Interviewer: A tryptophan stands out on a loop at this site, in a fibronectin type-III domain of human interleukin-27 receptor subunit alpha. The target sequence is: GPTLWRLQDAPPGTPAIAWGEVPRHQLRGHLTHYTLCAQSGTSPSVCMNVSGNTQSVTLPDLPWGPCELWVTASTIAGQGPPGPILRLHLPDN

The starting nanobody is: QLQLVESGGGLVQAGGSMRLSCAASRNIITYVMGWHRQAPGKQRELVAKIFDRRTKYADSVKGRFTISRDNTKNTVYLQMNSLKVEDTAVYYCAARQLLEREYYWGQGTQVTVSS

A model of the two together, with the target as the first chain:
Amino acid sequence: GPTLWRLQDAPPGTPAIAWGEVPRHQLRGHLTHYTLCAQSGTSPSVCMNVSGNTQSVTLPDLPWGPCELWVTASTIAGQGPPGPILRLHLPDN
Amino acid sequence: QLQLVESGGGLVQAGGSMRLSCAASRNIITYVMGWHRQAPGKQRELVAKIFDRRTKYADSVKGRFTISRDNTKNTVYLQMNSLKVEDTAVYYCAARQLLEREYYWGQGTQVTVSS
Repeated sequence: GPTLWRLQDAPPGTPAIAWGEVPRHQLRGHLTHYTLCAQSGTSPSVCMNVSGNTQSVTLPDLPWGPCELWVTASTIAGQGPPGPILRLHLPDN
Repeated sequence: QLQLVESGGGLVQAGGSMRLSCAASRNIITYVMGWHRQAPGKQRELVAKIFDRRTKYADSVKGRFTISRDNTKNTVYLQMNSLKVEDTAVYYCAARQLLEREYYWGQGTQVTVSS
């Protein structure tokens, strides 16, 4: 899956996250969507689908403290492997 | 669909204490849970929120209010001590799934603090 990074111009507590394109030769068909996943603390992970036409998202009020994020790309053939984990530490405010 | 039901509100004298409860219709372990309040003629404001073992409070209630959760009962609590007349409001339980933008809200419970 694609690499994630944090965009620096978002308000604190509402991070903006972007990711790169998956090279076409690594896809097993046409891209249908991305799946963004997050995990924090001892809680299970949560995932949401994001349009394949989009390579960024502004996240709502994420929990302060440590958070791990990753993205997968999906085609009609199925979900691809997750990309590298992005680790954030959000301020306590 | 997540449903939230508040209870425990009522009339209390200034300086008193009250505990609010919020029962959720399913597991809340991945939700940011919180309490908000709205006094007449004012905007709804965050009072406290909790995720995992992390808590955050509005400055106006720090040291007086405590939020807690019991995941085995899918319930969130707000312990309110040293109540002031300005704490008078409808208190709403709120929940938001990690990564989601939408909040789920309860119907609210009235807290009235008399001098």

How do they meet?

Designer: Every structure and outcome here is computed, and none is measured. Numbering runs sequentially along each chain, without an antibody scheme. The binder's CDR2 loop meets that tryptophan, Trp64, and the target loop around Ser40. CDR1 rests against target Pro44, while CDR3 covers a hydrophobic patch that includes target Val46 and Met48. Each mutant is compared with the parent, the best design so far.

Interviewer: What does Arg101→Leu do in CDR3?

Designer: It scores level with the parent, which stays. Leucine loses the hydrogen bond to target Thr58's backbone but still packs against Pro60, suggesting that bond is dispensable.

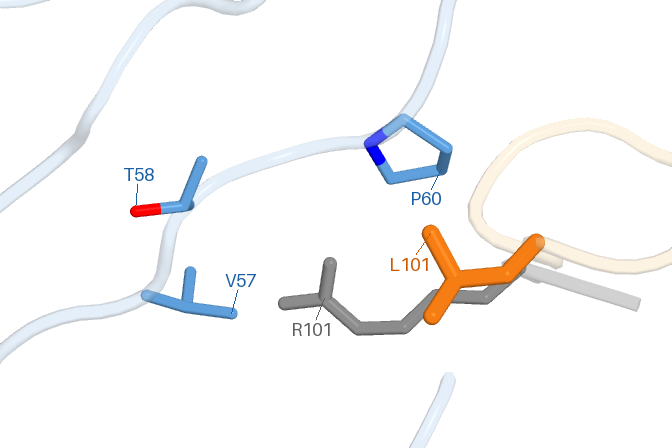
Arg101→Leu, with the old side chain gray, the new one orange, and target Val57, Thr58 and Pro60 blue. These views use one predicted model apiece and draw its polar contacts as dashes; the text follows the consensus of the predictions, so the two can differ.

Interviewer: And Thr55→Tyr in CDR2?

Designer: The modelled interface holds steady, and threonine stays. Either side chain only grazes target Trp64, and binder Lys56 loses its contact with that tryptophan.

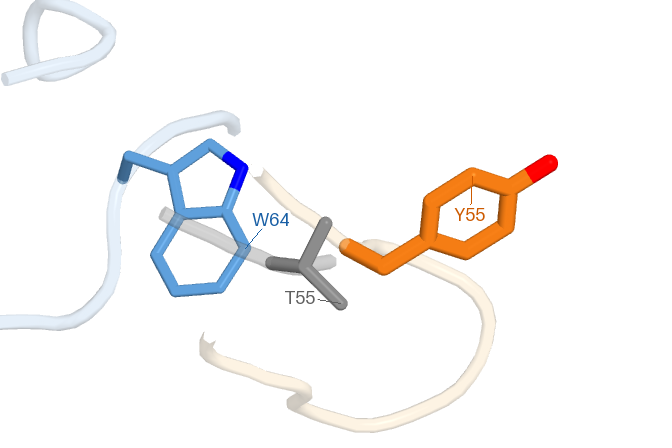
Thr55→Tyr beside target Trp64.

Interviewer: What about Thr55→Phe?

Designer: Another tie, so it is not kept. This ring also just brushes target Trp64. Binder Lys56 again leaves the tryptophan, and binder Leu98 leaves target Ala38.

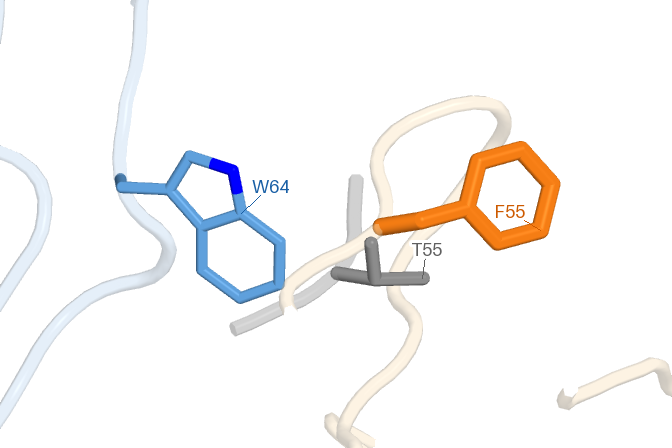
Thr55→Phe beside target Trp64.

Interviewer: How does Asp52→Lys fare in CDR2?

Designer: It scores far below the parent. Aspartate hydrogen-bonds to the backbone and side chain of target Thr42, whereas the mutant cannot be placed reliably. A long, positive donor probably cannot replace a short acceptor.

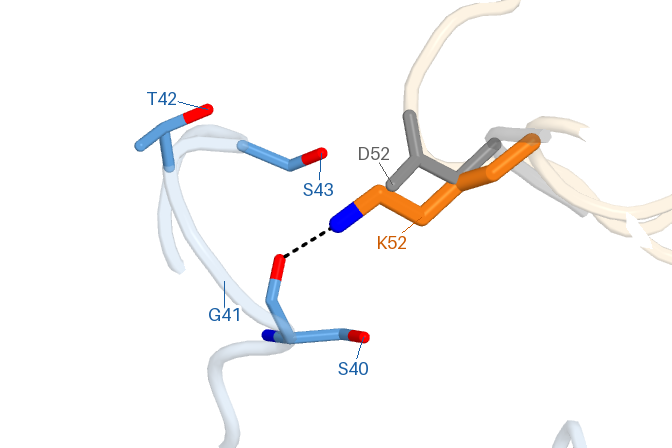
Asp52→Lys with target Ser40, Gly41, Thr42 and Ser43.

Interviewer: And Arg54→Leu, in the same loop?

Designer: The modelled interface deteriorates. Leucine still lies against target Trp64, but cannot make arginine's hydrogen bonds to Ser40 and the Trp64 backbone. Packing alone seems insufficient.

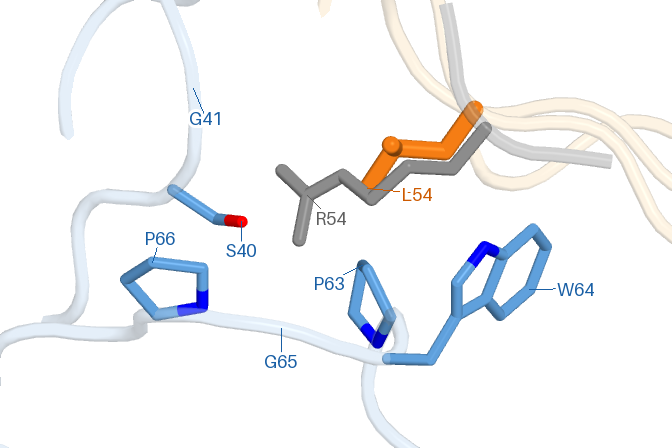
Arg54→Leu with target Ser40, Pro63 and Trp64.

Interviewer: What happens with Arg101→Thr?

Designer: It scores about the same, and arginine stays. Like leucine, threonine keeps the contact with target Pro60 and gives up the Thr58 bond at no apparent cost.

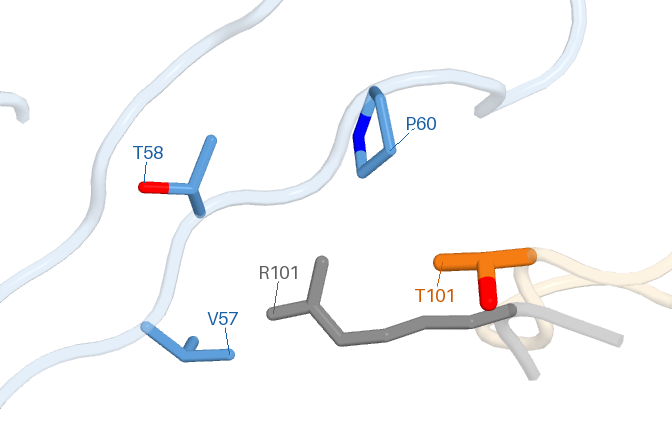
Arg101→Thr with target Val57, Thr58 and Pro60.

Interviewer: What of Phe51→Thr in CDR2?

Designer: The modelled interface deteriorates sharply. Phenylalanine spans target Ser40, Ser43 and Pro63, and with threonine no dependable arrangement emerges. The smaller side chain is probably unable to bridge those two loops.

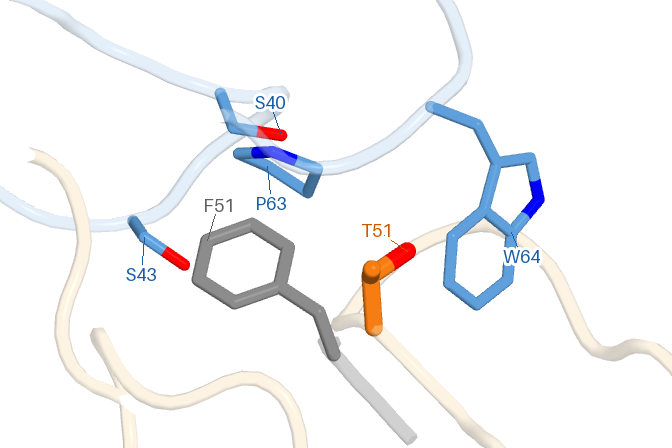
Phe51→Thr with target Ser40, Ser43, Pro63 and Trp64.

Interviewer: And Asp52→Gly?

Designer: That scores below the parent. The bonds to target Thr42 disappear, and glycine makes no lasting contact. Since no positive charge is introduced this time, aspartate's own interactions appear to matter.

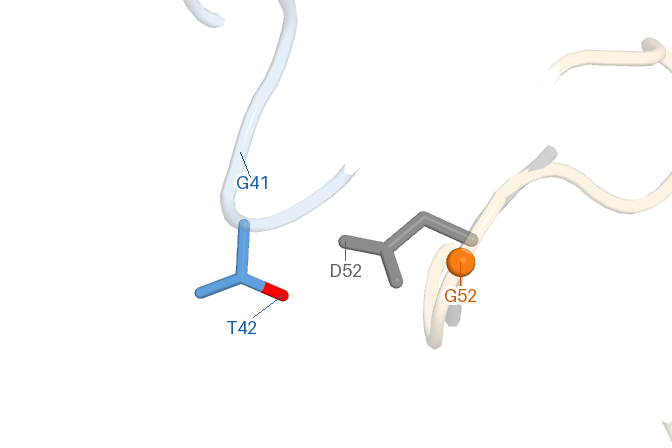
Asp52→Gly beside target Gly41 and Thr42.

Interviewer: How about Leu98→Phe in CDR3?

Designer: It is on a par with the parent, so leucine remains. The ring keeps leucine's contacts with target Ala38, Val46, Leu62 and Pro63, adding Gln39, Ser40 and Cys67. However, binder Lys56 loses target Trp64 and binder Leu99 loses target Leu36, which may cancel any gain.

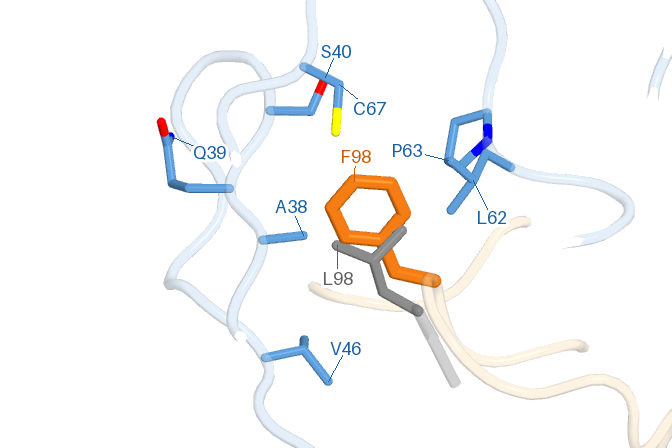
Leu98→Phe among target Ala38, Gln39, Ser40, Val46, Leu62, Pro63 and Cys67.

Interviewer: What does Phe51→Tyr do?

Designer: It makes little difference and is not carried forward. Tyrosine packs against target Ser40 and Pro63, though no longer Ser43. Set beside the threonine result, this suggests the aromatic ring is what counts.

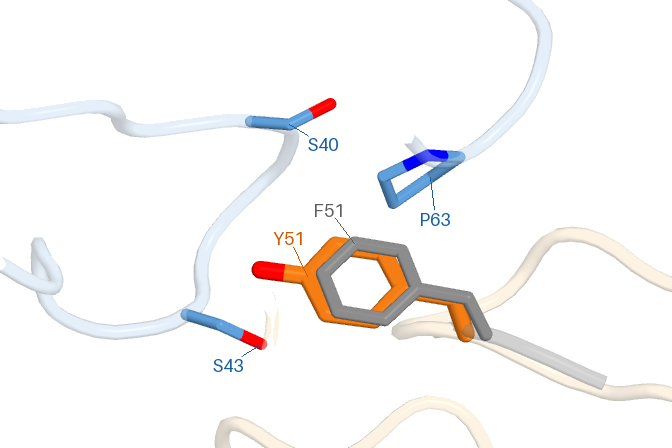
Phe51→Tyr with target Ser40, Ser43 and Pro63.

Interviewer: And Gln97→Asn in CDR3?

Designer: The mutant scores alongside the parent, which stands. Glutamine rests on target Val46, which the shorter amide scarcely reaches, and binder Lys56 loses target Trp64. Neither contact seems decisive.

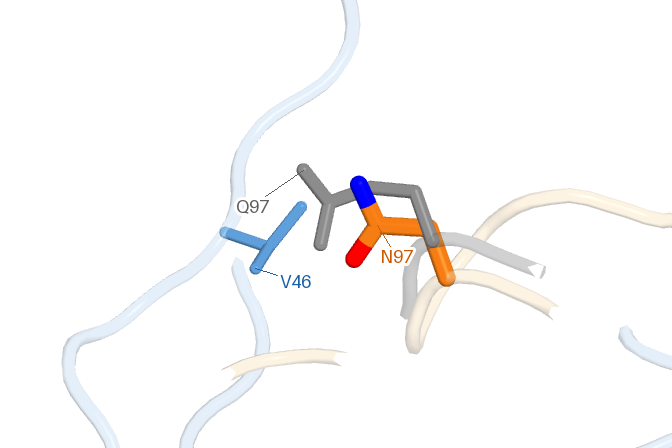
Gln97→Asn beside target Val46.

Interviewer: What about Glu100→Phe, also in CDR3?

Designer: The modelled interface improves, and this becomes the parent. Glutamate only skims target Pro60, whereas phenylalanine settles against Val46 and Met48 on the target's strands. Covering those nonpolar side chains with a ring plausibly explains the gain.

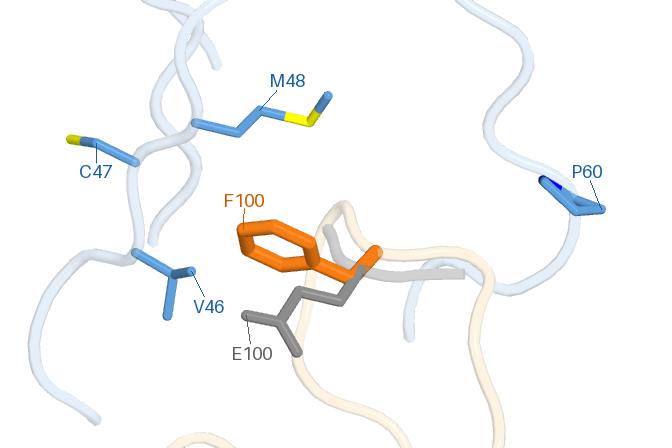
Glu100→Phe with target Val46, Cys47, Met48 and Pro60.

Interviewer: How does Thr30→Leu fare in CDR1?

Designer: It scores far below the new parent. Both residues touch target Pro44 and Val46, so the local contacts do not explain it. Elsewhere, binder Tyr103 loses a hydrogen bond to target Asp61, which may contribute.

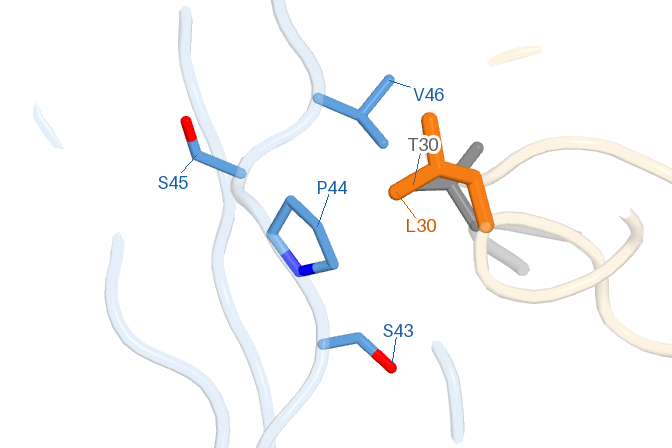
Thr30→Leu with target Ser43, Pro44, Ser45 and Val46.

Interviewer: And Arg96→Lys in CDR3?

Designer: The outcome is about even, so arginine stays. Lysine still touches target Asp61 but lacks the salt bridge, and its hydrogen bond goes to the backbone of Pro60 instead of Asp61. Binder Leu99 also picks up target Val46. Either positive side chain seems acceptable.

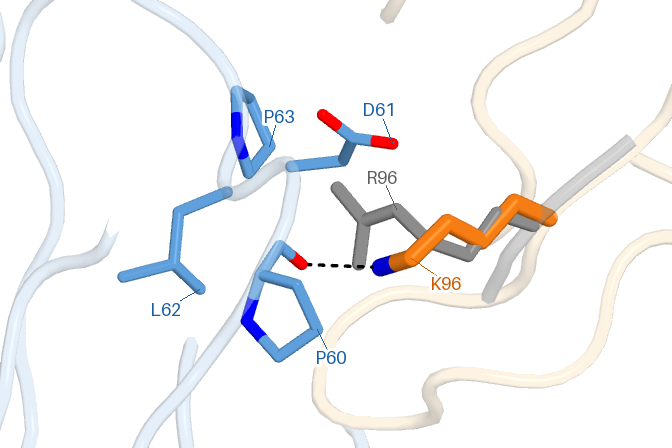
Arg96→Lys with target Pro60, Asp61, Leu62 and Pro63.

Interviewer: What happens with Lys49→Tyr in CDR2?

Designer: It scores above the parent and is carried forward with Phe100. Lysine simply leans on target Trp64, while tyrosine packs against both Pro63 and Trp64 and hydrogen-bonds to the Trp64 backbone. A ring tipped with a hydroxyl can serve both a nonpolar surface and a polar backbone.

Other contacts shift too. Binder Thr55 gains a backbone hydrogen bond to target Trp64, and binder Phe100 reaches target Cys47. Binder Lys56, Arg96 and Leu98 lose packing against target Asp92, Asp61 and Val46, respectively.

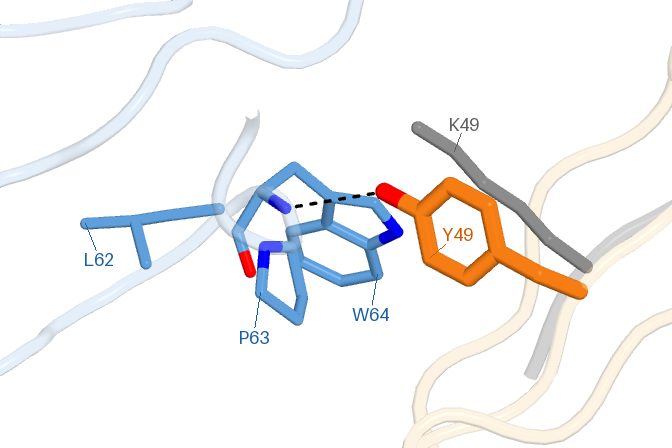
Lys49→Tyr with target Leu62, Pro63 and Trp64.

Interviewer: What does Arg54→Leu do in this parent?

Designer: The modelled interface deteriorates greatly. As before, packing against target Trp64 survives while the bonds to Ser40 and the Trp64 backbone vanish. Binder Tyr49 apparently cannot make up for them.

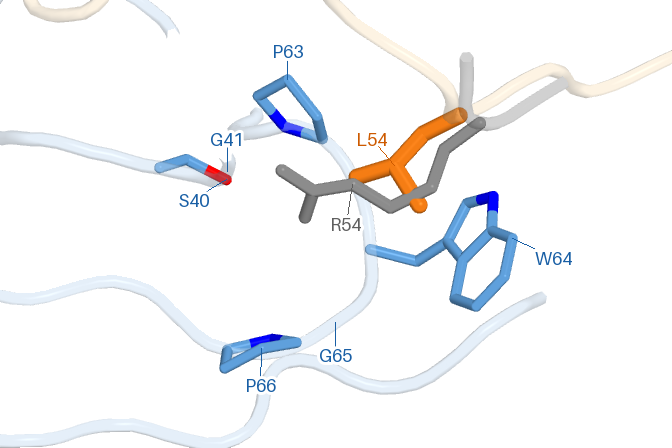
Arg54→Leu with target Ser40, Pro63 and Trp64.

Interviewer: And Tyr49→Phe?

Designer: That scores far below the parent. Without the hydroxyl, both the hydrogen bond and the packing with target Trp64 go, and the ring hardly meets Pro63. The bond probably holds the ring in place.

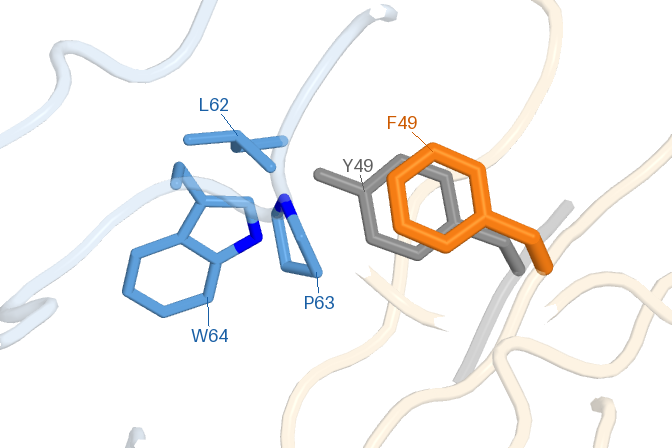
Tyr49→Phe with target Leu62, Pro63 and Trp64.

Interviewer: How about Arg54→Gly?

Designer: There is a large deterioration in the modelled interface. Glycine loses arginine's hydrogen bonds and nearly all contact with target Trp64. Binder Tyr49 and Thr55 also lose their bonds to that tryptophan, and binder Leu99 leaves target Leu59. Arginine may therefore help organize its neighbours.

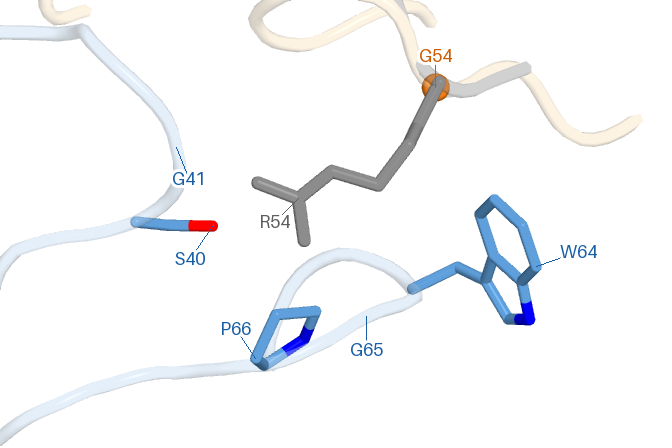
Arg54→Gly with target Ser40, Trp64 and Gly65.

Interviewer: What of Lys56→Glu in CDR2?

Designer: It falls far below the parent. Lysine lies against target Asn93, while glutamate finds no stable partner, perhaps because nearby target Asp92 repels it. Binder Leu99 loses target Leu59, although binder Arg101 gains a hydrogen bond to that residue's backbone.

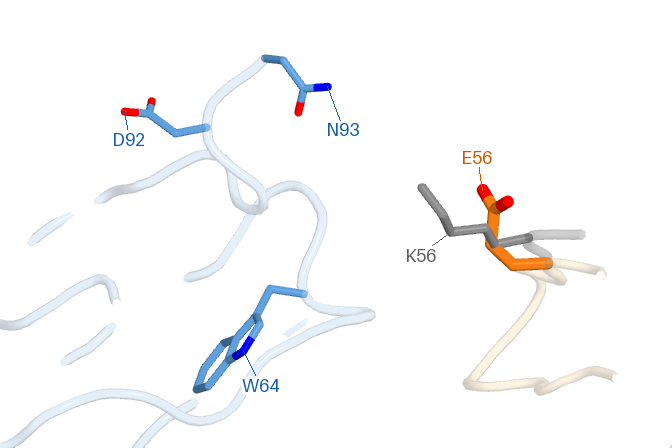
Lys56→Glu with target Trp64, Asp92 and Asn93.

Interviewer: Which design comes out best overall?

Designer: Lys49→Tyr/Glu100→Phe scores far above the start, with a confidently predicted interface. Its sequence is: QLQLVESGGGLVQAGGSMRLSCAASRNIITYVMGWHRQAPGKQRELVAYIFDRRTKYADSVKGRFTISRDNTKNTVYLQMNSLKVEDTAVYYCAARQLLFREYYWGQGTQVTVSS

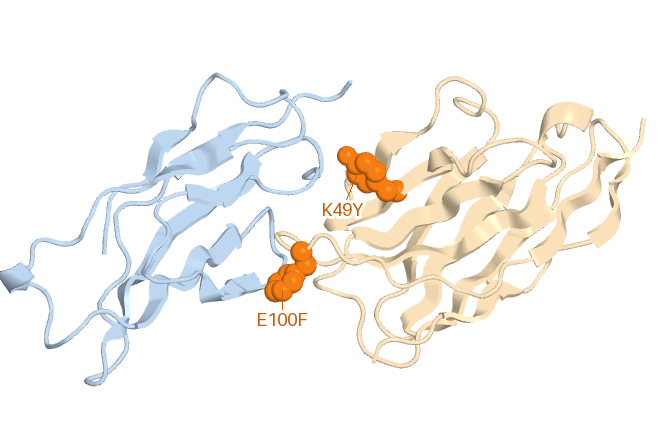
The final complex, with the target pale blue, the binder pale orange, and the side chains from Lys49→Tyr/Glu100→Phe as orange spheres.

Interviewer: So what does this target want from a binder?

Designer: The predictions favor a CDR2 that combines packing with specific hydrogen bonds. That means tyrosine at binder position 49 against target Pro63 and Trp64, an aromatic ring at 51, aspartate at 52 for target Thr42, and arginine at 54 to link target Ser40 with the Trp64 backbone.

In CDR3, they favor hydrophobic cover: binder Leu98 on target Pro63, and binder Leu99 and Phe100 over the strands around target Met48, though Leu99 itself is never varied. Binder positions 55, 96, 97, 98 and 101 tolerate the replacements tried without benefiting, even when a larger side chain adds contacts.

They argue against leucine at binder position 30, a negative charge at 56, removing the hydroxyl at 49 or the ring at 51, and giving up the hydrogen-bonding side chains of Asp52 and Arg54.